The target is a protein containing the C-terminal domain of transcriptional coactivator p15 (PC4), from Autobranchia.

Target sequence: MTSSSSCGSIGFHRSKFVQAKEWKDQIRIDVREWELKDGKLIPTRKGISLSLNRWKLLTNSFDKLDQALAEQKDHSSHLGRNVYSSVQARANCVNIRQYWLPPNETEVVPTRKGITLRPGEYAKLKDVASVIGDFVPELNSIVPCPYSSDHQNQLGFLRCSECNPDNFLVW

Starting binder: PASLSFLFDLSGLSDGDNLPVEIEYEPPTESIAQLLLEDGPPPREVDGRYVIEVSPDGARAIIRRLLAAAEEEEEQ

A model of the two together, with the target as the first chain:
């Protein structure tokens, strides 16, 4: 009798990993399902690659995600452009996912670019956040876009294509 | 050329607050292997990868030392 198979469950021989890797001369933090196949770990398409700015916004959302899990309430935090971290209270999981707005629709929908974490996996993600700055020292100098002085007033926020969550044209 | 990479396992079993880290370095050298043995619990070797389980403070320390050792070996 398996009662927890719906939230972030992974199949046999799979696990979720975080890795910092370079892509197009930029460091990105990849959160992704990997499959153990014939003794080798192979990444799957189930995951999301975050810029350092977006990773920093994710870590800044941890307090809200924690509160939402504890209170069993839905929550969503914008990580820039079309990416959100969220708590799905009914499933008791944390989701980090890219969304899009289909043509002629009024509600955004999730894409396949994302990952869902059980509470134990989310706790480990927070552990990674506490150490990854030693592997990726560039994180120590990042000021996420919404916190820069240009964006602390309403006009600066609305002009930024990354910060404004209602700017679906750039998604 | 030598490479050193880290994969942080979110789904693996671990004791308490320990963080499982998969470490891959190629080509392996005696100095990097020695560091894995000296500064924490002995690593488990799984199909050419090393797995350590350390506290977050321990992970920071090992990562710093492995990166420094890898840089030194590239200079030779």
């Amino acid at each position: 009798m398996t009662s927890s198979s719906s939230c972030g469950s992974i199949g046999f021989h799979r696990s979720k990993f975080v890795q910092a890797k370079e892509w197009k001369d930029q460091i990105r933090i990849d959160v992704r399902e990997w499959e153990l196949k014939d003794g080798k770990l192979i990444p799957t398409r189930k995951g999301i690659s975050l810029s350092l700015n977006r990773w920093k916004l994710l870590t800044n959302s941890f307090d809200k995600l924690d509160q939402a899990l504890a209170e069993q309430k839905d929550h969503s935090s914008h990580l820039g452009r079309n990416v959100y971290s969220s708590v799905q209270a009914r499933a008791n999981c944390v989701n980090i996912r890219q969304y899009w707005l289909p043509p002629n629709e009024t509600e955004v929908v999730p894409t396949r670019k994302g990952i869902t974490l059980r509470p134990g996996e989310y706790a480990k993600l927070k552990d990674v956040a506490s150490v990854i700055g030693d592997f990726v020292p560039e994180l120590n100098s990042i000021v996420p876009c919404p916190y820069s002085s240009d964006h602390q007033n309403q006009l600066g926020f609305l002009r930024c294509s990354e910060c404004n969550p209602d700017n679906f044209l750039v998604w | 050329p030598a490479s050193l990479s880290f994969l942080f396992d979110l789904s693996g079993l671990s004791d308490g607050d320990n963080l499982p880290v998969e470490i891959e370095y190629e080509p392996p050298t005696e100095s990097i292997a020695q560091l894995l043995l000296e500064d924490g619990p002995p690593p488990r070797e799984v199909d050419g990868r090393y797995v350590i389980e350390v506290s977050p403070d321990g992970a920071r320390a090992i990562i710093r030392r492995l990166l420094a050792a890898a840089e030194e070996e590239e200079e030779q």

Every structure and every verdict on binding here comes from computation, not measurement.

## Variant 1

In the binder's first strand, Leu7 lies against the target's Phe17, Gln19 and Trp34, while Leu67 in its second helix meets target Phe135. What does L7Y+L67F do?

Prediction: It greatly underperforms the starting design in silico, with no reliable pose. Either aromatic ring may be too bulky for a space that leucine fits.

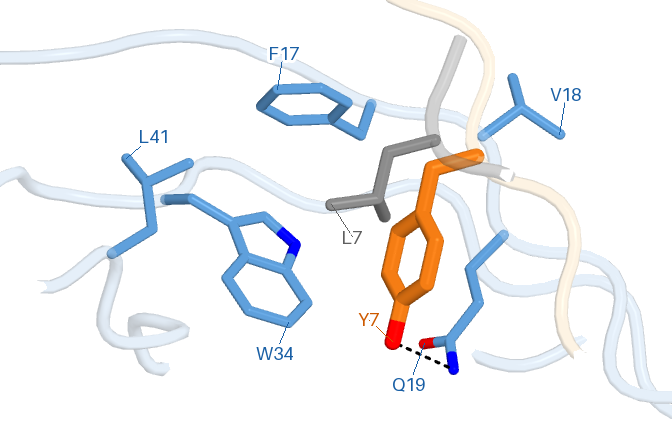
L7Y near target Phe17, Gln19 and Trp34, with the old side chain gray, the new one orange and target residues blue. Here and below, any dashes link polar atoms that lie close in one sampled model; the discussion ignores those that don't recur across predictions.

## Variant 2

Binder Phe8 hydrogen-bonds backbone to backbone with target Val18 and touches target Val18, Val128 and Val131. Binder Leu19, in the second strand, contacts target Asp127 and Val128. How does F8L+L19A fare?

Prediction: It is predicted to weaken binding sharply, and its placement is uncertain. Shrinking both side chains probably leaves the target's valines poorly covered.

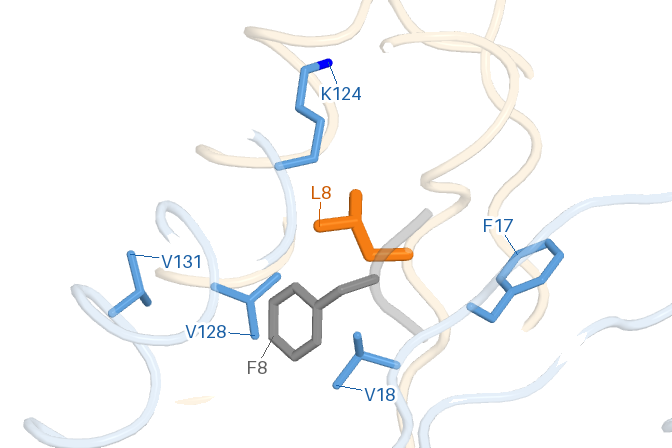
F8L beside target Val18, Val128 and Val131.

## Variant 3

Next to Phe8, binder loop residue Leu10 bonds to the backbone of target Lys16 and nestles among target Lys16, Val18, Glu121, Lys124 and Leu125. What follows from F8R+L10Q?

Prediction: The variant falls far below the parent in silico, without a dependable pose. Burying charged or polar groups against nonpolar carbon is probably costly.

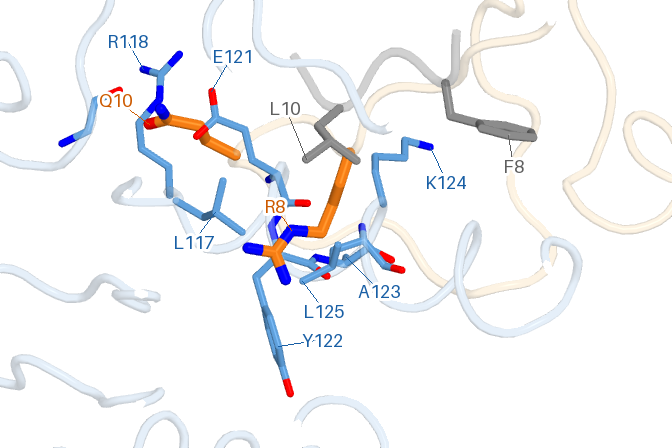
F8R+L10Q overlaid on the parent's pose, near target Leu117, Glu121, Lys124 and Leu125.

## Variant 4

Binder Phe8 faces the target's valines, and its strand neighbor Asp9 touches target Phe17. What is the effect of F8Y+D9Y?

Prediction: Binding is predicted to weaken greatly, and no trustworthy complex emerges. Tyr8 may bury a hydroxyl without a partner, or Tyr9 may crowd the strand.

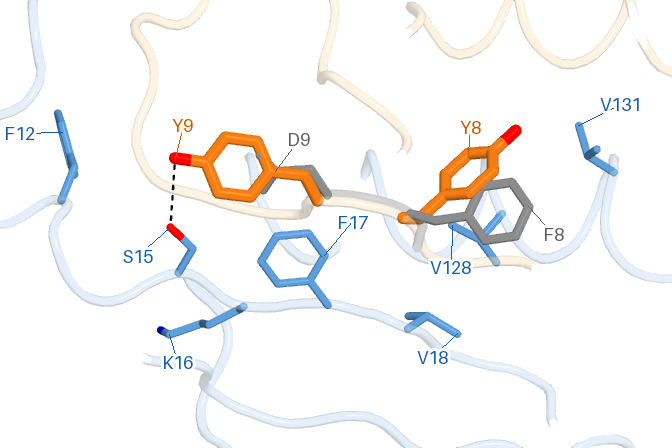
F8Y+D9Y with target Phe17, Val18, Val128 and Val131.

## Variant 5

Binder Leu7 and Leu10 reach target Phe17 and Leu125, respectively, and the backbone of binder loop residue Asn18 bonds to target Lys124. How does L7E+L10Y+N18F compare?

Prediction: It underperforms heavily in silico, with no settled pose. A charge against aromatic rings at position 7 and extra bulk at position 10 are both plausible causes.

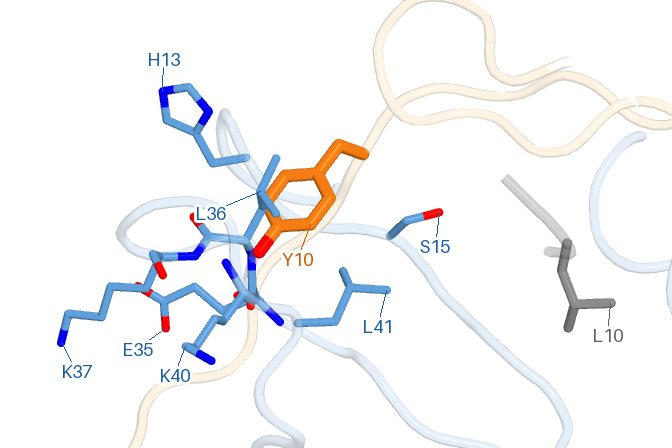
L10Y overlaid on the parent's pose, near target His13, Ser15, Leu36 and Leu41.

## Variant 6

Binder Asp9 touches target Phe17. In the binder's second helix, Pro56 grazes target Ser130 and Val131, while Arg60 bonds to the backbone of target Ser130 and contacts target Val131 and Asp134. What does D9L+P56T+R60V do?

Prediction: It is predicted to weaken binding severely, leaving the pose unresolved. Valine lacks arginine's reach and side-chain hydrogen bonds, though the other substitutions may contribute.

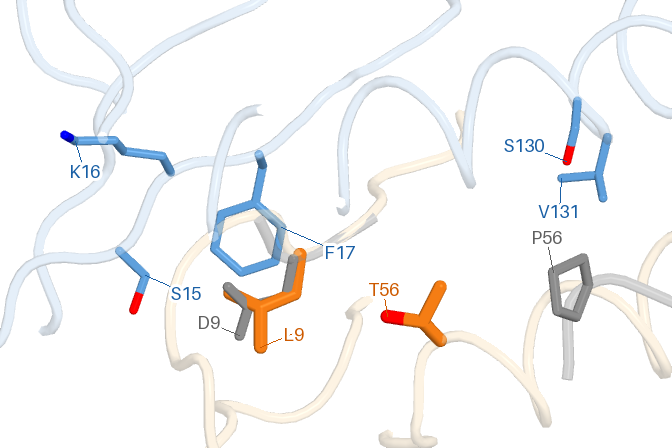
D9L+P56T near target Phe17, Ser130 and Val131.

## Variant 7

Binder Leu10 lies against target Val18 and Leu125, loop residue Ser14 hydrogen-bonds to target Lys124, and helical Arg64 forms a salt bridge with target Asp134. How does L10E+S14D+R64H fare?

Prediction: It underperforms by a wide margin in silico and cannot be placed reliably. Glu10 would put a charge in a nonpolar site near target Glu121, and histidine is unlikely to preserve the salt bridge.

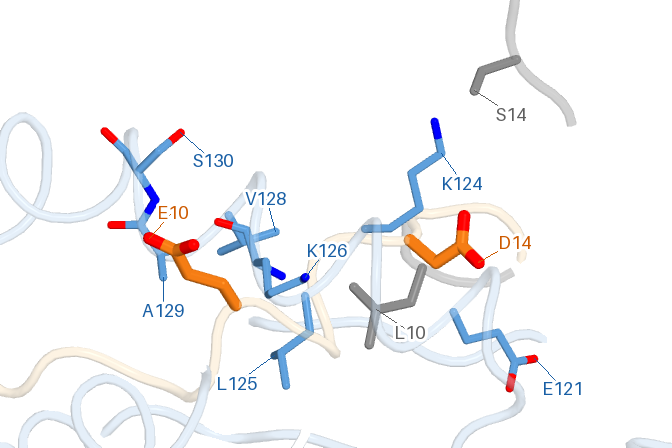
L10E+S14D overlaid on the parent's pose, near target Glu121, Lys124 and Leu125.

## Variant 8

Binder Phe6, in the first strand, meets target Phe135. Binder Ser14 bonds to target Lys124, and helical Ala59 brushes target Val131. What comes of F6M+S14D+A59V?

Prediction: Much weaker binding is predicted, with no credible pose. Losing ring-to-ring contact could be responsible, as could crowding by Val59 or a loop disturbed by Asp14.

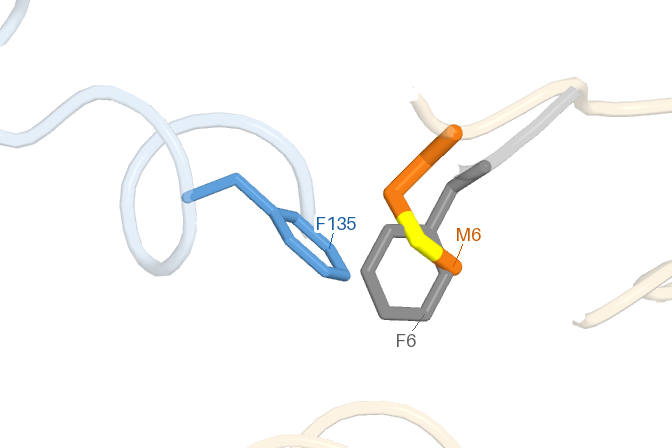
F6M beside target Phe135.

## Variant 9

Binder Leu10 sits between the target's strand at Lys16 and Val18 and its helix at Glu121, Lys124 and Leu125. Binder loop residue Thr29 makes no lasting target contact. What does L10I+T29S do?

Prediction: It outperforms the parent in silico and becomes the new parent. Ile10 keeps the backbone bond and the other contacts except target Glu121, while binder Phe8 gains target Phe135. Ser29 remains off the interface, so a better fit for isoleucine is the likelier explanation, although neither substitution is tested alone.

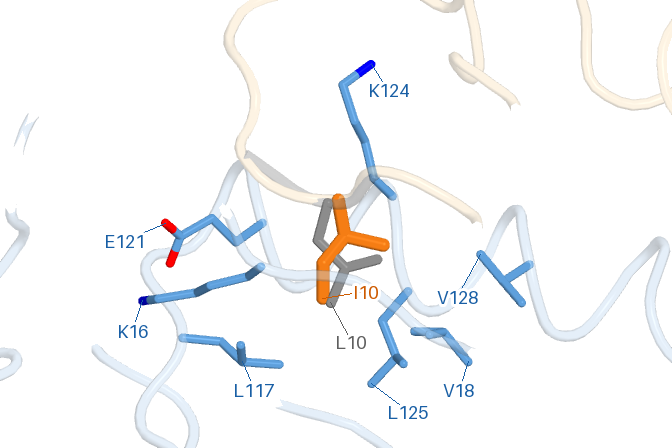
L10I among target Lys16, Val18, Glu121, Lys124 and Leu125.

## Variant 10

In the binder's loop, Gly12 lightly touches target Lys124, and Asn18 bonds to that lysine through its backbone. How does G12D+N18Q compare?

Prediction: It is predicted to weaken binding greatly, with no dependable pose. The contacts do not explain this, though the loop's shape may be sensitive to either change.

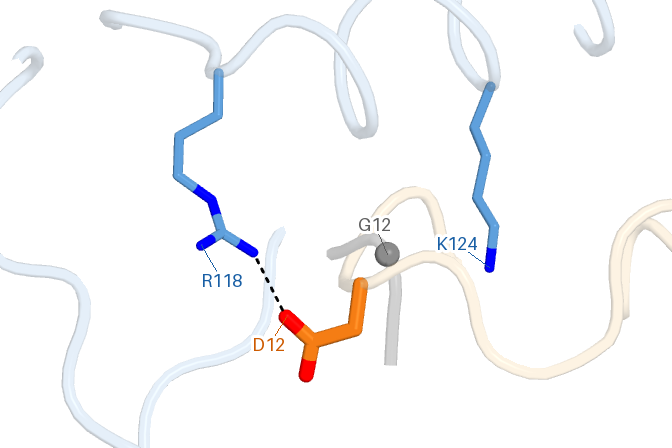
G12D near target Arg118 and Lys124.

## Variant 11

Binder Phe6 rests against target Phe135. Binder Arg60 contacts target Ser130 and Val131 and, in this parent, forms a salt bridge with target Asp134. What follows from F6P+R60M?

Prediction: The variant badly underperforms in silico, and its pose is uncertain. Methionine cannot form the salt bridge, and proline removes both an aromatic ring and a backbone NH from the strand.

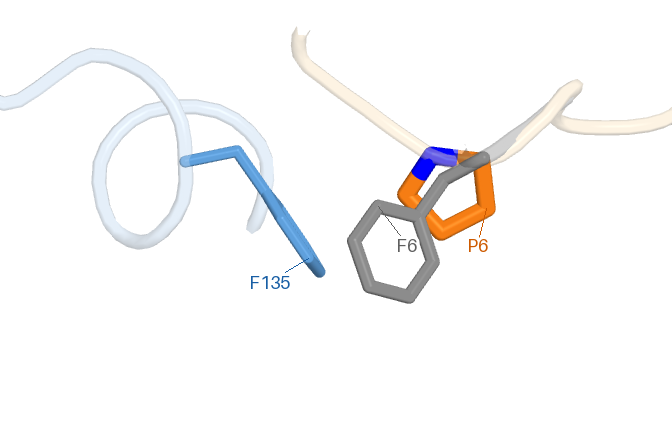
F6P next to target Phe135.

## Variant 12

Binder Gly12 grazes target Lys124, while Pro20 in the binder's second strand has no persistent target contact. What is the effect of G12N+P20R?

Prediction: It is predicted to strengthen binding, and both substitutions carry forward. Asn12 bonds to target Lys124 through its backbone, binder Ser11 gains contact with target Lys16, and binder Leu13 reaches target Gly120 and Glu121. Arg20 stays clear of the target. The pair may help by settling the loop against the target's helix.

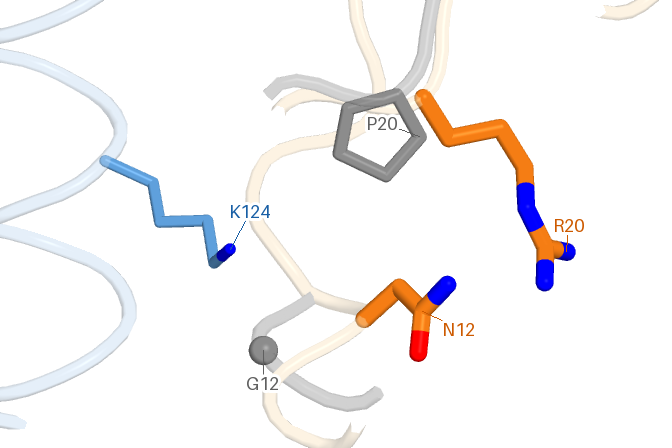
G12N+P20R with target Lys124.

## Variant 13

Binder Phe6 contacts target Phe135, and the backbone of binder Asn18 bonds to target Lys124. How does F6P+N18K fare?

Prediction: It greatly underperforms the parent in silico. Both contacts survive, and the binder's N-terminus gains target Gln19, Glu22 and Trp23, but binder Arg60 no longer nestles against target Asp134. Proline may replace the aromatic ring poorly, or Lys18 may be unfavorable near the target's lysine.

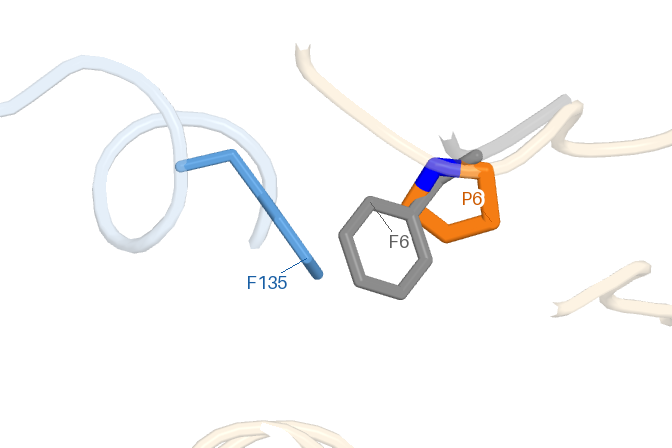
F6P alongside target Phe135.

## Variant 14

Binder Pro1 has no stable target contact, the backbone of loop residue Gly16 bonds to target Lys124, and Glu22 in the second strand touches target Phe17. What does P1Q+G16P+E22L do?

Prediction: It outperforms in silico and takes over as the parent. Gln1 stays free, and Pro16 only brushes target Lys124, which gains a bond to the backbone of binder Asp15. Leu22 keeps the contact with target Phe17, while binder Val46 and Asp47 gain target Leu41 and Lys40, respectively. Leucine probably suits the ring better than glutamate, and proline may stiffen the loop, but their effects cannot be separated.

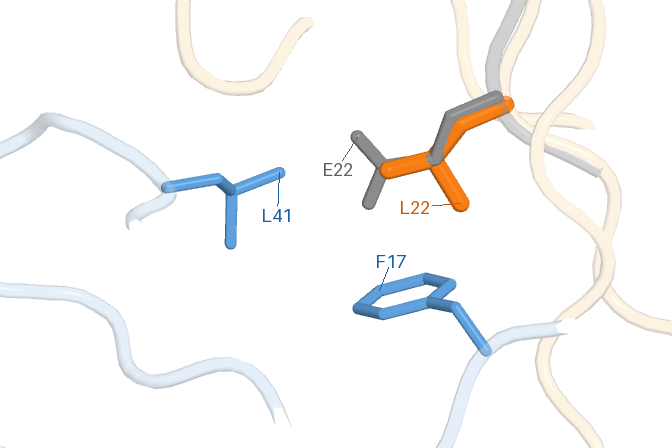
E22L near target Phe17 and Leu41.

## Variant 15

Binder Asp9 touches target Phe17, and binder loop residue Arg49 skims target Trp34 and Leu41. How does D9L+R49Y compare?

Prediction: It is predicted to weaken binding sharply, and no reliable pose is found. The contacts offer no clear reason, since both replacements look compatible with nonpolar neighbors. The original charges may support the binder's own structure.

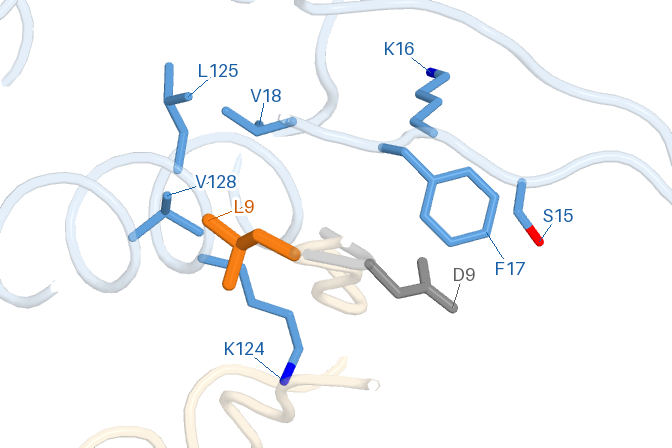
D9L overlaid on the parent's pose, near target Ser15, Lys16 and Phe17.

## Variant 16

In a binder loop, Val46 touches target Leu41, while Asp47 contacts target Lys40 and Leu41 and bonds to the latter's backbone. Binder Arg64 forms a salt bridge with target Asp134. What comes of V46K+D47W+R64Q?

Prediction: It underperforms the parent in silico. Lys46 and Trp47 lose steady target contact, Gln64 keeps only a hydrogen bond to target Asp134, and binder Ala59 leaves target Val131. Looser attachment at both the loop and the helix probably explains the decline.

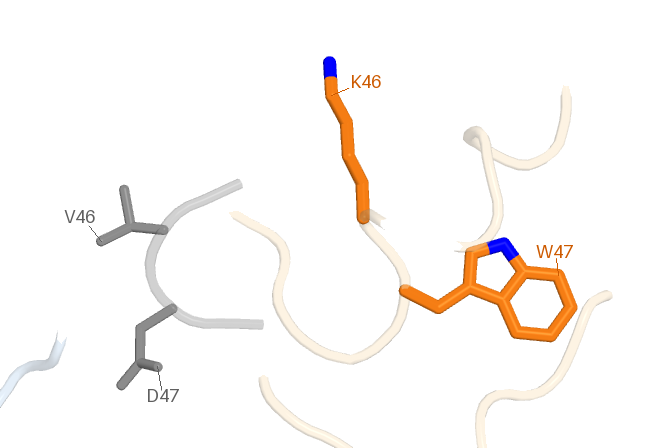
V46K+D47W with the parent overlaid on the new pose and no target residue close enough to draw.

## Variant 17

Binder Asn18 bonds through its backbone to target Lys124, and binder Asp47 engages target Lys40 and Leu41. What is the effect of N18R+D47I?

Prediction: Binding is predicted to weaken. Arg18 keeps the backbone bond, but Ile47 touches target Gly39 and Lys40 without bonding to Leu41. Binder Ile10, Asn12 and Leu19 lose their links to target Leu125, Lys124 and Asp127, respectively. The missing aspartate bond or a loop shifted by arginine could be responsible.

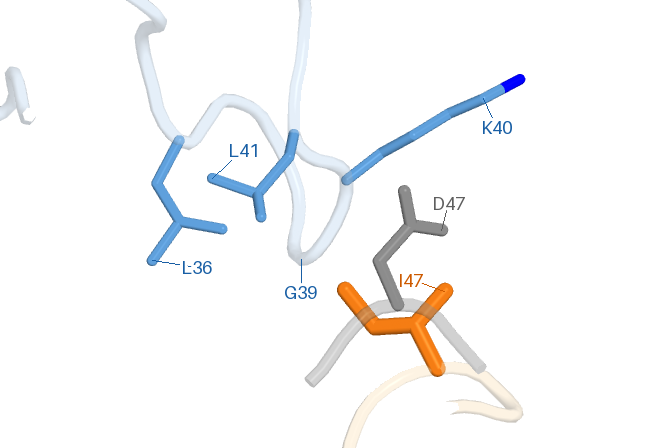
D47I near target Gly39, Lys40 and Leu41.

## Variant 18

Binder Ile10 now contacts target Lys16, Val18, Leu117, Lys124 and Leu125. Binder Pro16 grazes target Lys124, and Val54 in the third strand has no lasting target contact. How does I10L+P16A+V54A fare?

Prediction: It underperforms heavily in silico. Leu10 keeps its backbone bond but trades target Leu117 for Phe17, Ala16 still grazes target Lys124, and Ala54 remains off the interface. Binder Ser5, Phe6 and Phe8 gain target Gln19, Ala20 and Ile132, while binder Phe8, Ser11 and Val46 lose target Val131, Lys16 and Leu41, each in that order. The strand appears to shift, and the alanines may also loosen the binder's fold.

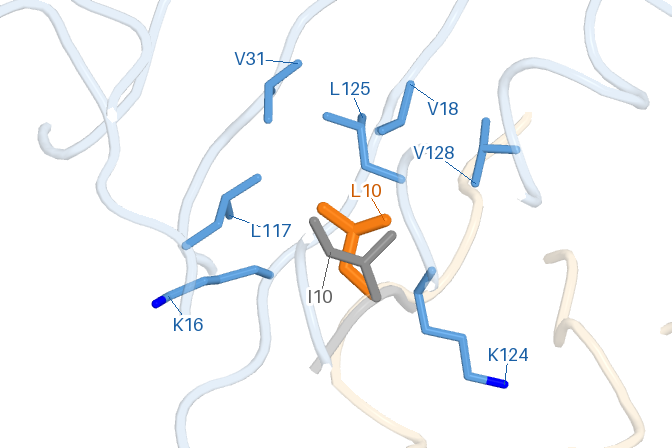
I10L among target Lys16, Val18, Leu117, Lys124 and Leu125.

## What this target wants

The best design is variant 14, which carries P1Q+L10I+G12N+G16P+P20R+E22L+T29S. It far outperforms the starting binder in silico and has a confidently modelled interface.

Final binder: QASLSFLFDISNLSDPDNLRVLIEYEPPSESIAQLLLEDGPPPREVDGRYVIEVSPDGARAIIRRLLAAAEEEEEQ

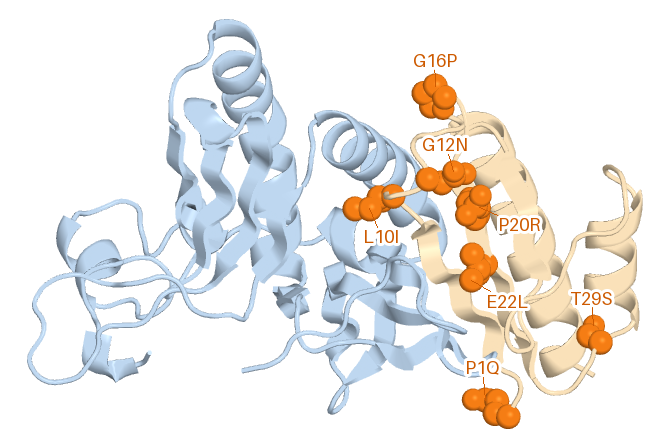
The final complex, with the target pale blue, the binder pale orange and side chains that differ from the start as orange spheres.

The predictions favor a binder strand that pairs with the target's backbone at Lys16 and Val18 and presents closely fitting nonpolar side chains. Binder Phe8 covers target Val18, Val128, Val131 and Phe135, with Ile10 beside it reaching target Leu117 and Leu125. Binder Leu7 and Leu22 cover target Phe17, Leu19 meets target Val128, and Phe6, Ile63 and Leu67 gather around target Phe135.

Around this core, the predictions favor polar anchors: a loop offering the backbones of binder residues 12, 15 and 18 to target Lys124, arginines at binder positions 60 and 64 for target Asp134, and binder Asp47 bonding to the backbone of target Leu41.

They disfavor charged, polar or bulkier side chains at binder positions 7, 8 and 10, shrinking Phe8 or Leu19, and replacing Phe6, Asp9, Asn18, Asp47 or either anchoring arginine. Because every variant combines substitutions, these preferences are inferences rather than isolated effects.